User: The target is a DUF5753 domain-containing protein from Streptosporangiales: MDEMFGMNGILVRIRDDLVKAAVPLEWFGRWPEVENQATSLWWFELAVIPGLLQTEDYMRAVLRAGDHQADVEEMVSARLERQRVLTKEDDPPMLSSIISESVLRHNVGGAKTMADQLAGLVEMAEGDNKIVIQIVPDRAPVCAGFLGGFIIATLDNGVDVAYLDNQLAGDVIEDVESVRRLRHMFDSFRAEALPRMESISLIMKEMERWKH

The starting minibinder is: QTLPEVVIRRLRQYLELAKSENEAKQQYGKVALTENADFIFANISFFLDDPAEQEKFLAQVRELQEELEAVVAAQQ

Here is the predicted structure of the unmutated complex.
Amino acid sequence: MDEMFGMNGILVRIRDDLVKAAVPLEWFGRWPEVENQATSLWWFELAVIPGLLQTEDYMRAVLRAGDHQADVEEMVSARLERQRVLTKEDDPPMLSSIISESVLRHNVGGAKTMADQLAGLVEMAEGDNKIVIQIVPDRAPVCAGFLGGFIIATLDNGVDVAYLDNQLAGDVIEDVESVRRLRHMFDSFRAEALPRMESISLIMKEMERWKH
Amino acid sequence: QTLPEVVIRRLRQYLELAKSENEAKQQYGKVALTENADFIFANISFFLDDPAEQEKFLAQVRELQEELEAVVAAQQ
């Protein structure tokens, strides 16, 4: 099944068609400032690789699938600059990412771009103990991208902020109870995820599939 | 804004997409609303603890499901 479509796969394909009309909201507004102040990030994605973990070619392919009127190269430059938060010399944030399995099979930019993107994930997961990447298998429908992706950030002052992005709209949530519930939801999704090493193994398997 | 408020707003967005003449948007709206509503009913305690607040929230979700059913019926 070259274009396998579970629940997440259907939403990913449909969402790609809609990206053309929407600004990637995680890239604008207050969220980049929140990312820069974060000491921890918990990132659930069901449609694309988390933006901070994207390679340049994958990122370009995502942006080219969207609005033809946007300056793709300017947007790529801005997102690459944001990724420096992960490599800053003074206390980069911890990042825990849960990615739906269907994302690994979703063709973004062609086979080479996908293989390089997945190789990048493996390299980051193996090379940095502050980056944890786990895969939620397709058979776990409770986690099936149902609310859209979301990010929870813990800031230097201990305040938690969340960002919900369904590629149509982005919402920043500062309400303490709401963020607490999103954290509980993240933990529940993680309970359905493969352990860290099995997740890396699955990413490597999918990377090899793309090379062919 | 609170998580339940964001959720209801997103369900309304999905309902509007389900009314679209664009087949990709229409399919996305139908699937997203259906799947999100099912998740909410199965996992209501993720969103709210108080039974009265749960009932109010679920009533809003059910109303949107019924509107979707009407939209689907009208498209046939």

Where do they meet?

Expert: The binder's first helix lies along target residues 164–182, its second reaches target Phe146, and the following loop meets target Arg181, Met185 and Ser188. All structures and binding effects here, however believable, are computed rather than measured.

User: What does Phe46→Gln do to the binder?

Expert: Phe46, in that loop, rests against target His184, Met185 and Ser188, and its backbone hydrogen-bonds to target Arg181. The mutant is a poorer predicted binder than its parent, the best design so far, and is dropped. Gln46 only grazes target Arg181 and Met185, suggesting that a polar amide cannot replace the ring's packing.

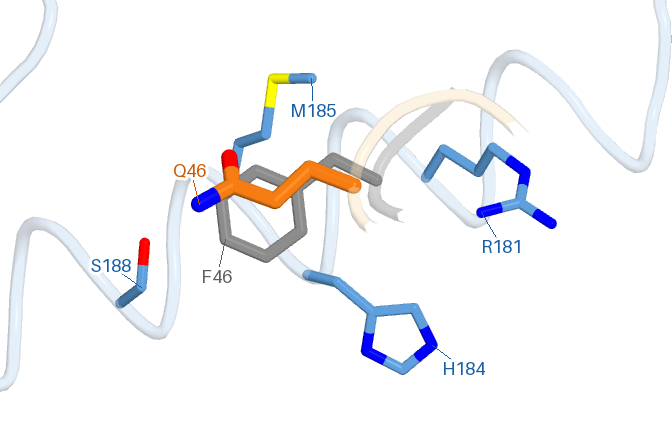
Phe46→Gln beside target Arg181, His184, Met185 and Ser188, with the old side chain gray, the new one orange and target residues blue. Throughout, dashed lines are the polar contacts of just the one model drawn; the description keeps to bonds found in a majority of the models.

User: And Ile40→Thr?

Expert: Ile40, in helix 2, has no lasting target contact. The mutant scores below the parent and is discarded. Thr40 brushes target Phe146, while binder Phe46 and Phe47 lose contact with target Ser188 and Met185, respectively. Isoleucine may support that aromatic loop from within the binder.

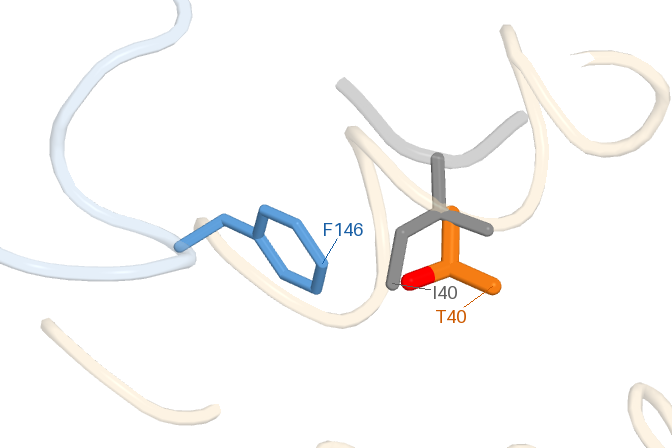
Ile40→Thr near target Phe146.

User: What about Arg9→Lys + Ala24→Gly?

Expert: Arg9, in helix 1, forms a salt bridge with target Asp171; Ala24, in helix 2, skims target Ile14 and Asp17. The mutant scores about level with the parent, which stays. Lys9 preserves the charge and the bridge, and Gly24 gives up only marginal contacts, which probably explains the tie.

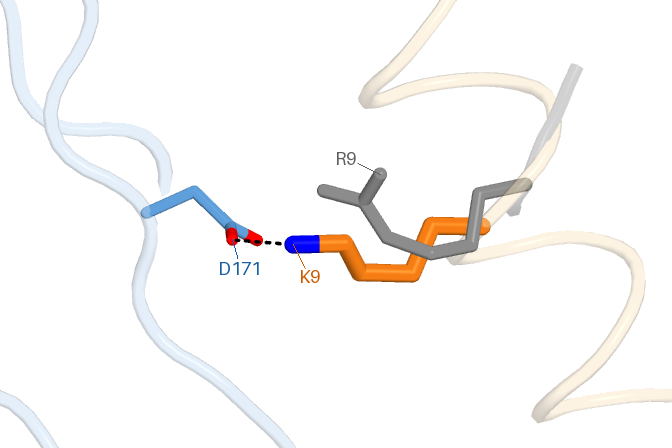
Arg9→Lys beside target Asp171.

User: How does Pro4→Ser + Phe39→Leu + Asp49→Glu fare?

Expert: Pro4, in helix 1, grazes target Ser178, and Phe39, in helix 2, leans on target Phe146. Loop residue Asp49 pairs with target Arg181 but sits near the like charge of target Glu177. Predicted binding is essentially unchanged, so the parent remains. Leu39 still meets target Phe146, Ser4 and Glu49 make no stable contact, and binder Leu3 and Val7 gain packing. Gains and losses may cancel.

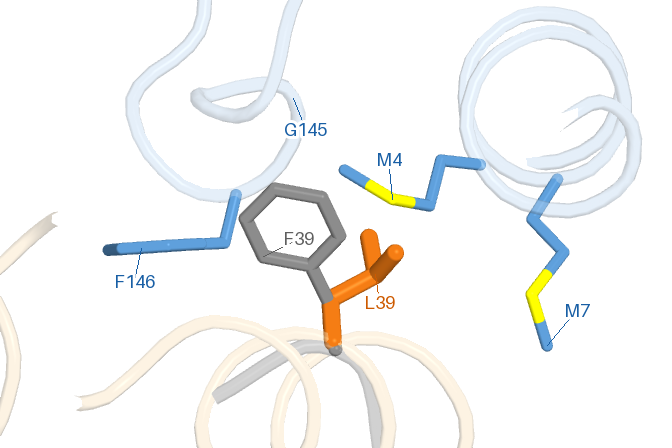
Phe39→Leu near target Gly145 and Phe146, with the old binder overlaid on the new pose.

User: And Arg10→His + Leu17→Ala + Asn36→Ala?

Expert: In helix 1, Arg10 forms a salt bridge with target Asp171 and hydrogen-bonds to the target backbone at Leu147, Leu164 and Ala169, while Leu17 brushes target Leu168. Asn36, in helix 2, bonds to target Phe146's backbone. This mutant roughly ties the parent and is not kept. His10 hydrogen-bonds to target Asn166 and Asp171, Ala17 still brushes target Leu168, and Ala36 touches target Phe146 without the bond. Opposing effects could be hidden here.

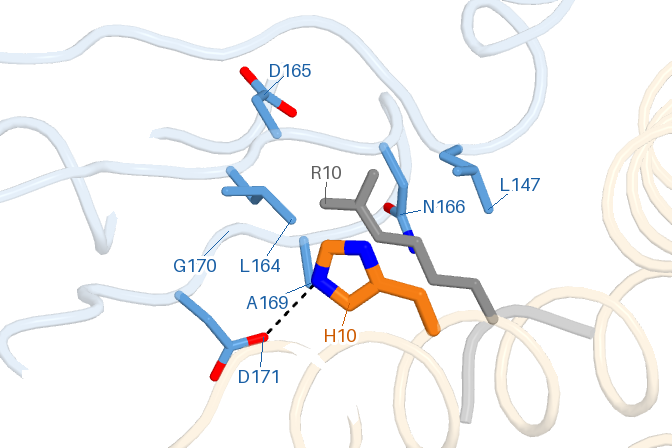
Arg10→His near target Leu147, Leu164, Asn166 and Asp171.

User: What about Arg10→His alone?

Expert: It removes the same arginine, with its salt bridge and backbone bonds. The mutant is a better predicted binder and becomes the parent. His10 keeps the packing against target Leu164 and Asn166 and hydrogen-bonds to target Asp171. Binder Val6 now reaches target Leu164, and binder Gln13 bonds to target Asn166, so the compact ring may let its neighbors settle closer. One or both alanines apparently offset this benefit in the previous mutant.

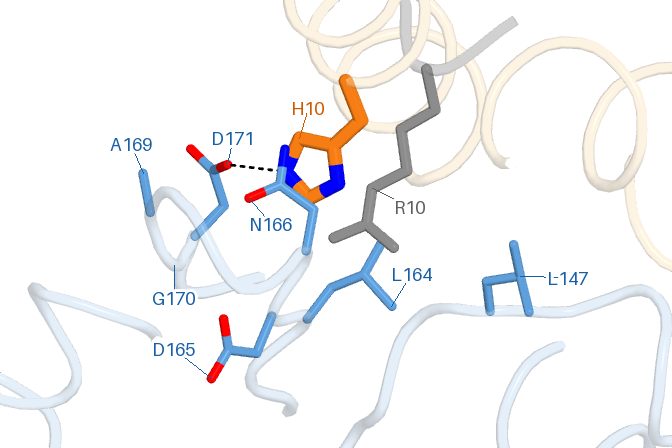
Arg10→His among target Leu164, Asn166, Ala169 and Asp171.

User: What happens with Tyr28→Phe + Leu48→Ser?

Expert: Tyr28, in helix 2, touches target Leu18 and hydrogen-bonds to target Asn166's backbone; loop residue Leu48 skims target Arg181. The mutant scores above the parent, and both mutations carry forward. Phe28 lies against target Ile14, while Ser48 still skims target Arg181. Losing the hydroxyl may suit a hydrophobic patch, or serine may suit the loop, but neither mutation is tested alone.

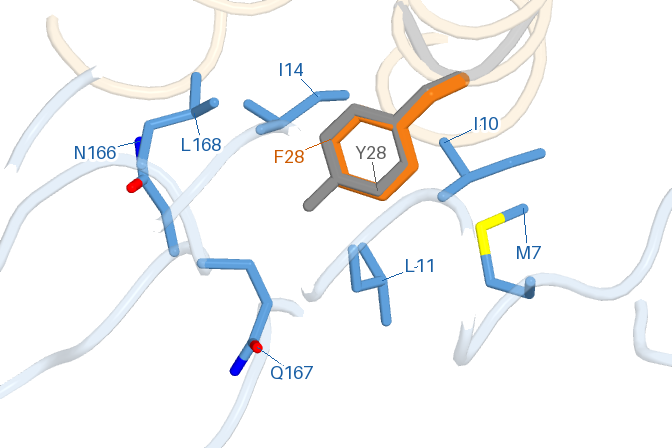
Tyr28→Phe near target Ile14, Asn166 and Gln167, with the old binder overlaid on the new pose.

User: And Lys25→Leu?

Expert: In this parent, Lys25 of helix 2 makes no consistent target contact. The result is a poorer predicted binder, so lysine stays. Leu25 makes none either, and the contacts do not explain the decline.

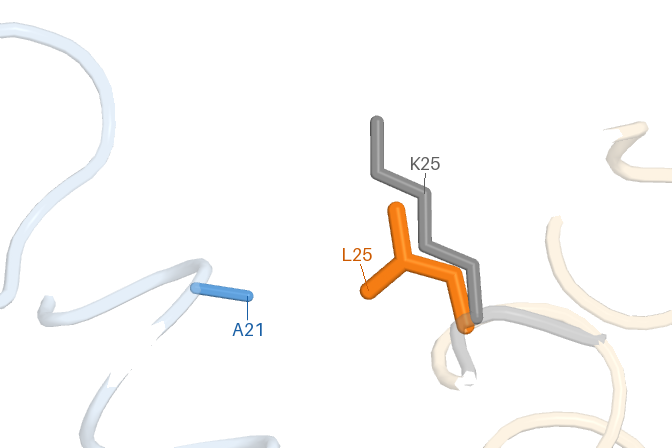
Lys25→Leu near target Ala21, with the old binder overlaid on the new pose.

User: What does Gln1→Met do?

Expert: The binder's N-terminal Gln1 hydrogen-bonds to target Asp171 here. The mutant scores below the parent and is set aside. Met1 only brushes target Ile173 and Asp175, so the lost polar interaction is a likely cause.

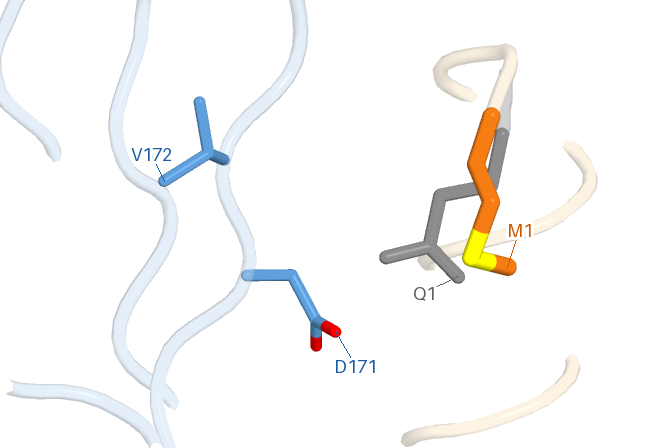
Gln1→Met beside target Asp171 and Val172.

User: How about Thr2→Asn + Phe39→Val?

Expert: Thr2, just before helix 1, grazes target Asp175 and Ser178, while Phe39 now contacts target Phe146 and Phe189. This is a far poorer predicted binder, and the parent stands. Asn2 keeps threonine's light contacts, but Val39 loses target Phe189. Short, β-branched valine may both underfill the site and strain the helix, though its effect is not isolated.

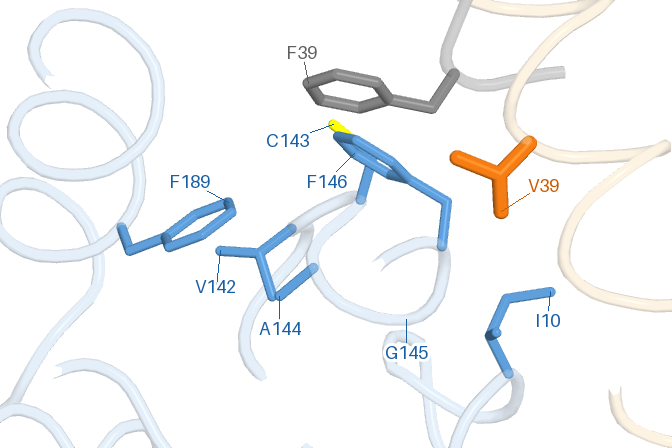
Phe39→Val near target Gly145, Phe146 and Phe189.

User: And Tyr14→His + Asn36→Met?

Expert: Tyr14, in helix 1, lies against target Asn166 and Leu168 and hydrogen-bonds to the former's backbone; Asn36 now bonds to target Leu147's backbone. The prediction hardly moves, leaving the parent in place. His14 keeps its bond but loses the packing, and Met36 trades its bond for contact with target Cys143, Gly145 and Phe146. The new packing may compensate for the losses.

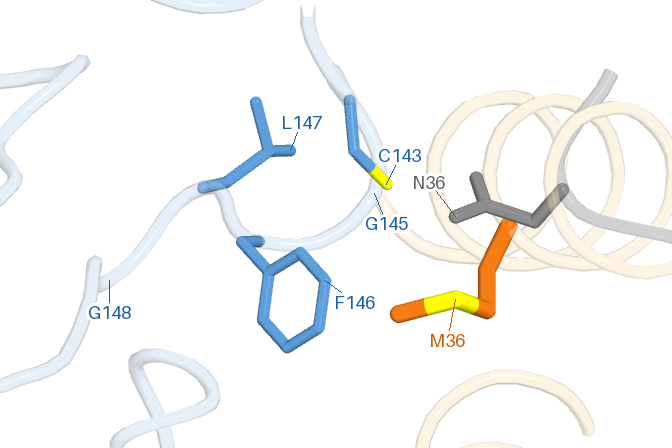
Asn36→Met beside target Cys143, Gly145, Phe146 and Leu147.

User: How does Leu3→Ser fare?

Expert: Leu3, at the start of helix 1, nestles against target Ser178 and Leu182, and its backbone hydrogen-bonds to that serine. The mutant scores far below the parent and is dropped. It has no reliable predicted placement on the target, so Ser3's contacts are unknown. Leucine probably provides a hydrophobic anchor that small, polar serine cannot.

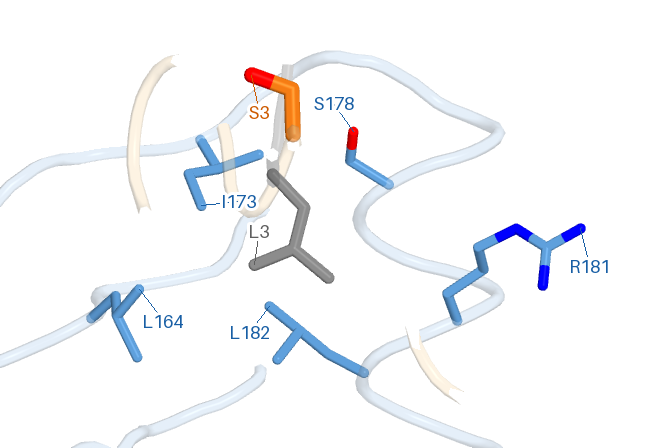
Leu3→Ser near target Ile173, Ser178 and Leu182, with the mutant overlaid on the parent's pose.

User: What about Arg9→Lys + Ala32→Lys + Asn36→Ser?

Expert: Arg9 pairs with target Asp171, Ala32 in helix 2 has no regular target partner, and Asn36 bonds to target Leu147's backbone. The mutant scores above the parent and replaces it. Lys9 keeps the salt bridge, Ser36 rests on target Leu147, and Lys32 takes over the backbone bond. Binder Tyr14 also gains a bond to that backbone. Since Arg9→Lys appears in an earlier tie, the helix 2 pair may matter more, but the credit cannot be assigned.

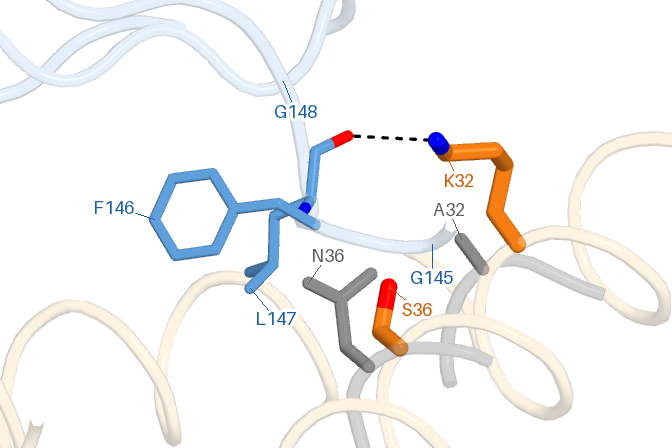
Asn36→Ser + Ala32→Lys beside target Gly145, Phe146, Leu147 and Gly148.

User: And Leu3→Ile + Glu35→Pro + Phe39→Asp?

Expert: Leu3 sits against target Ser178 and Leu182. In helix 2, Glu35 skims target Gly145, and Phe39 meets target Gly145, Phe146 and Phe189. The mutant is a far poorer predicted binder, so the parent stays. The binder shifts on the target: Ile3 keeps leucine's contacts, Pro35 meets target Phe146 and Leu147, and Asp39 retains only target Phe146. Proline may disrupt the helix, and a charge probably suits the aromatic patch poorly, though these effects cannot be separated.

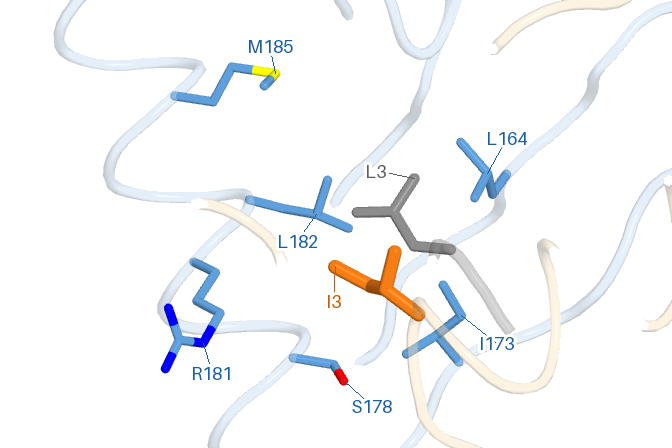
Leu3→Ile near target Ile173, Ser178 and Leu182.

User: What happens with Thr2→Leu + Leu3→Glu + Phe46→Met?

Expert: Thr2 brushes target Asp175 and Ser178, Leu3 contacts target Ser178 and Leu182, and Phe46 rests on target Met185 and Ser188. This mutant scores far below the parent and is discarded. Its modelled position is too uncertain to reveal new contacts. A charge at hydrophobic position 3 is a likely cause, given Leu3→Ser, but the other mutations may contribute.

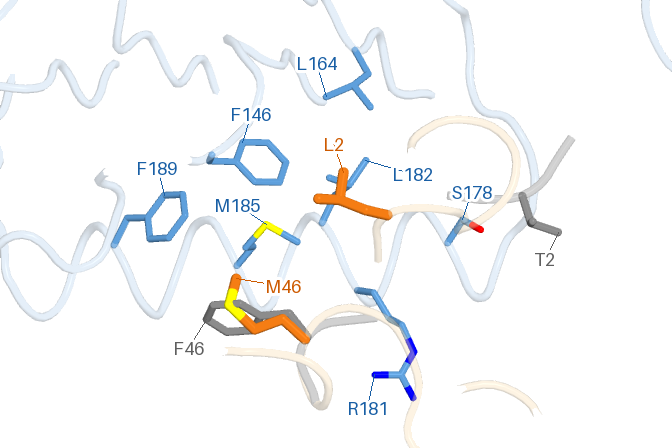
Phe46→Met + Thr2→Leu near target Ser178, Arg181, Leu182 and Met185, with the mutant overlaid on the parent's pose.

User: Which design is best overall?

Expert: The best predicted binder is: QTLPEVVIKHLRQYLELAKSENEAKQQFGKVKLTESADFIFANISFFSDDPAEQEKFLAQVRELQEELEAVVAAQQ

It carries Arg9→Lys + Arg10→His + Tyr28→Phe + Ala32→Lys + Asn36→Ser + Leu48→Ser, scores far above the starting design, and has a confidently modelled interface.

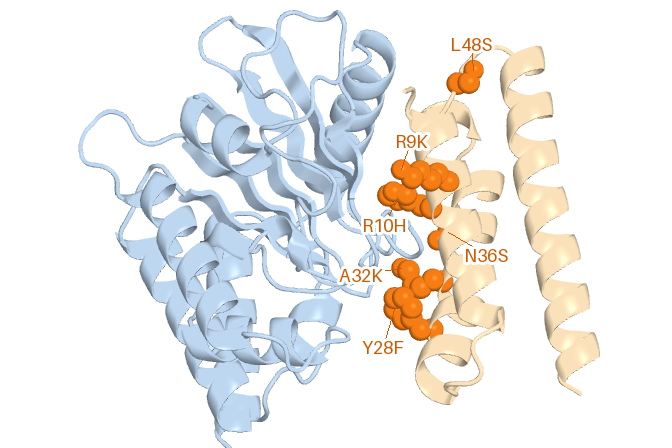
The final complex, with the target pale blue, the binder pale orange and side chains that differ from the start as orange spheres.

User: What does this target want from a binder?

Expert: The predictions favor sizable hydrophobic side chains at three binder positions: Leu3 against target Leu182, Phe39 against target Phe146 and Phe189, and Phe46 against target Met185. Around target Asp171 they favor a positive charge at position 9, histidine over arginine at 10, and a hydrogen-bonding glutamine at 1. Binder Tyr14 and Lys32 bond to target Leu147's backbone, with Ser36 alongside, though their individual worth is untested.

They disfavor polar replacements for binder Leu3, Ile40 and Phe46 and, judging from combined mutations, valine or aspartate at 39 and proline within helix 2. Even residues without lasting target contacts can matter, as Ile40→Thr and Lys25→Leu suggest.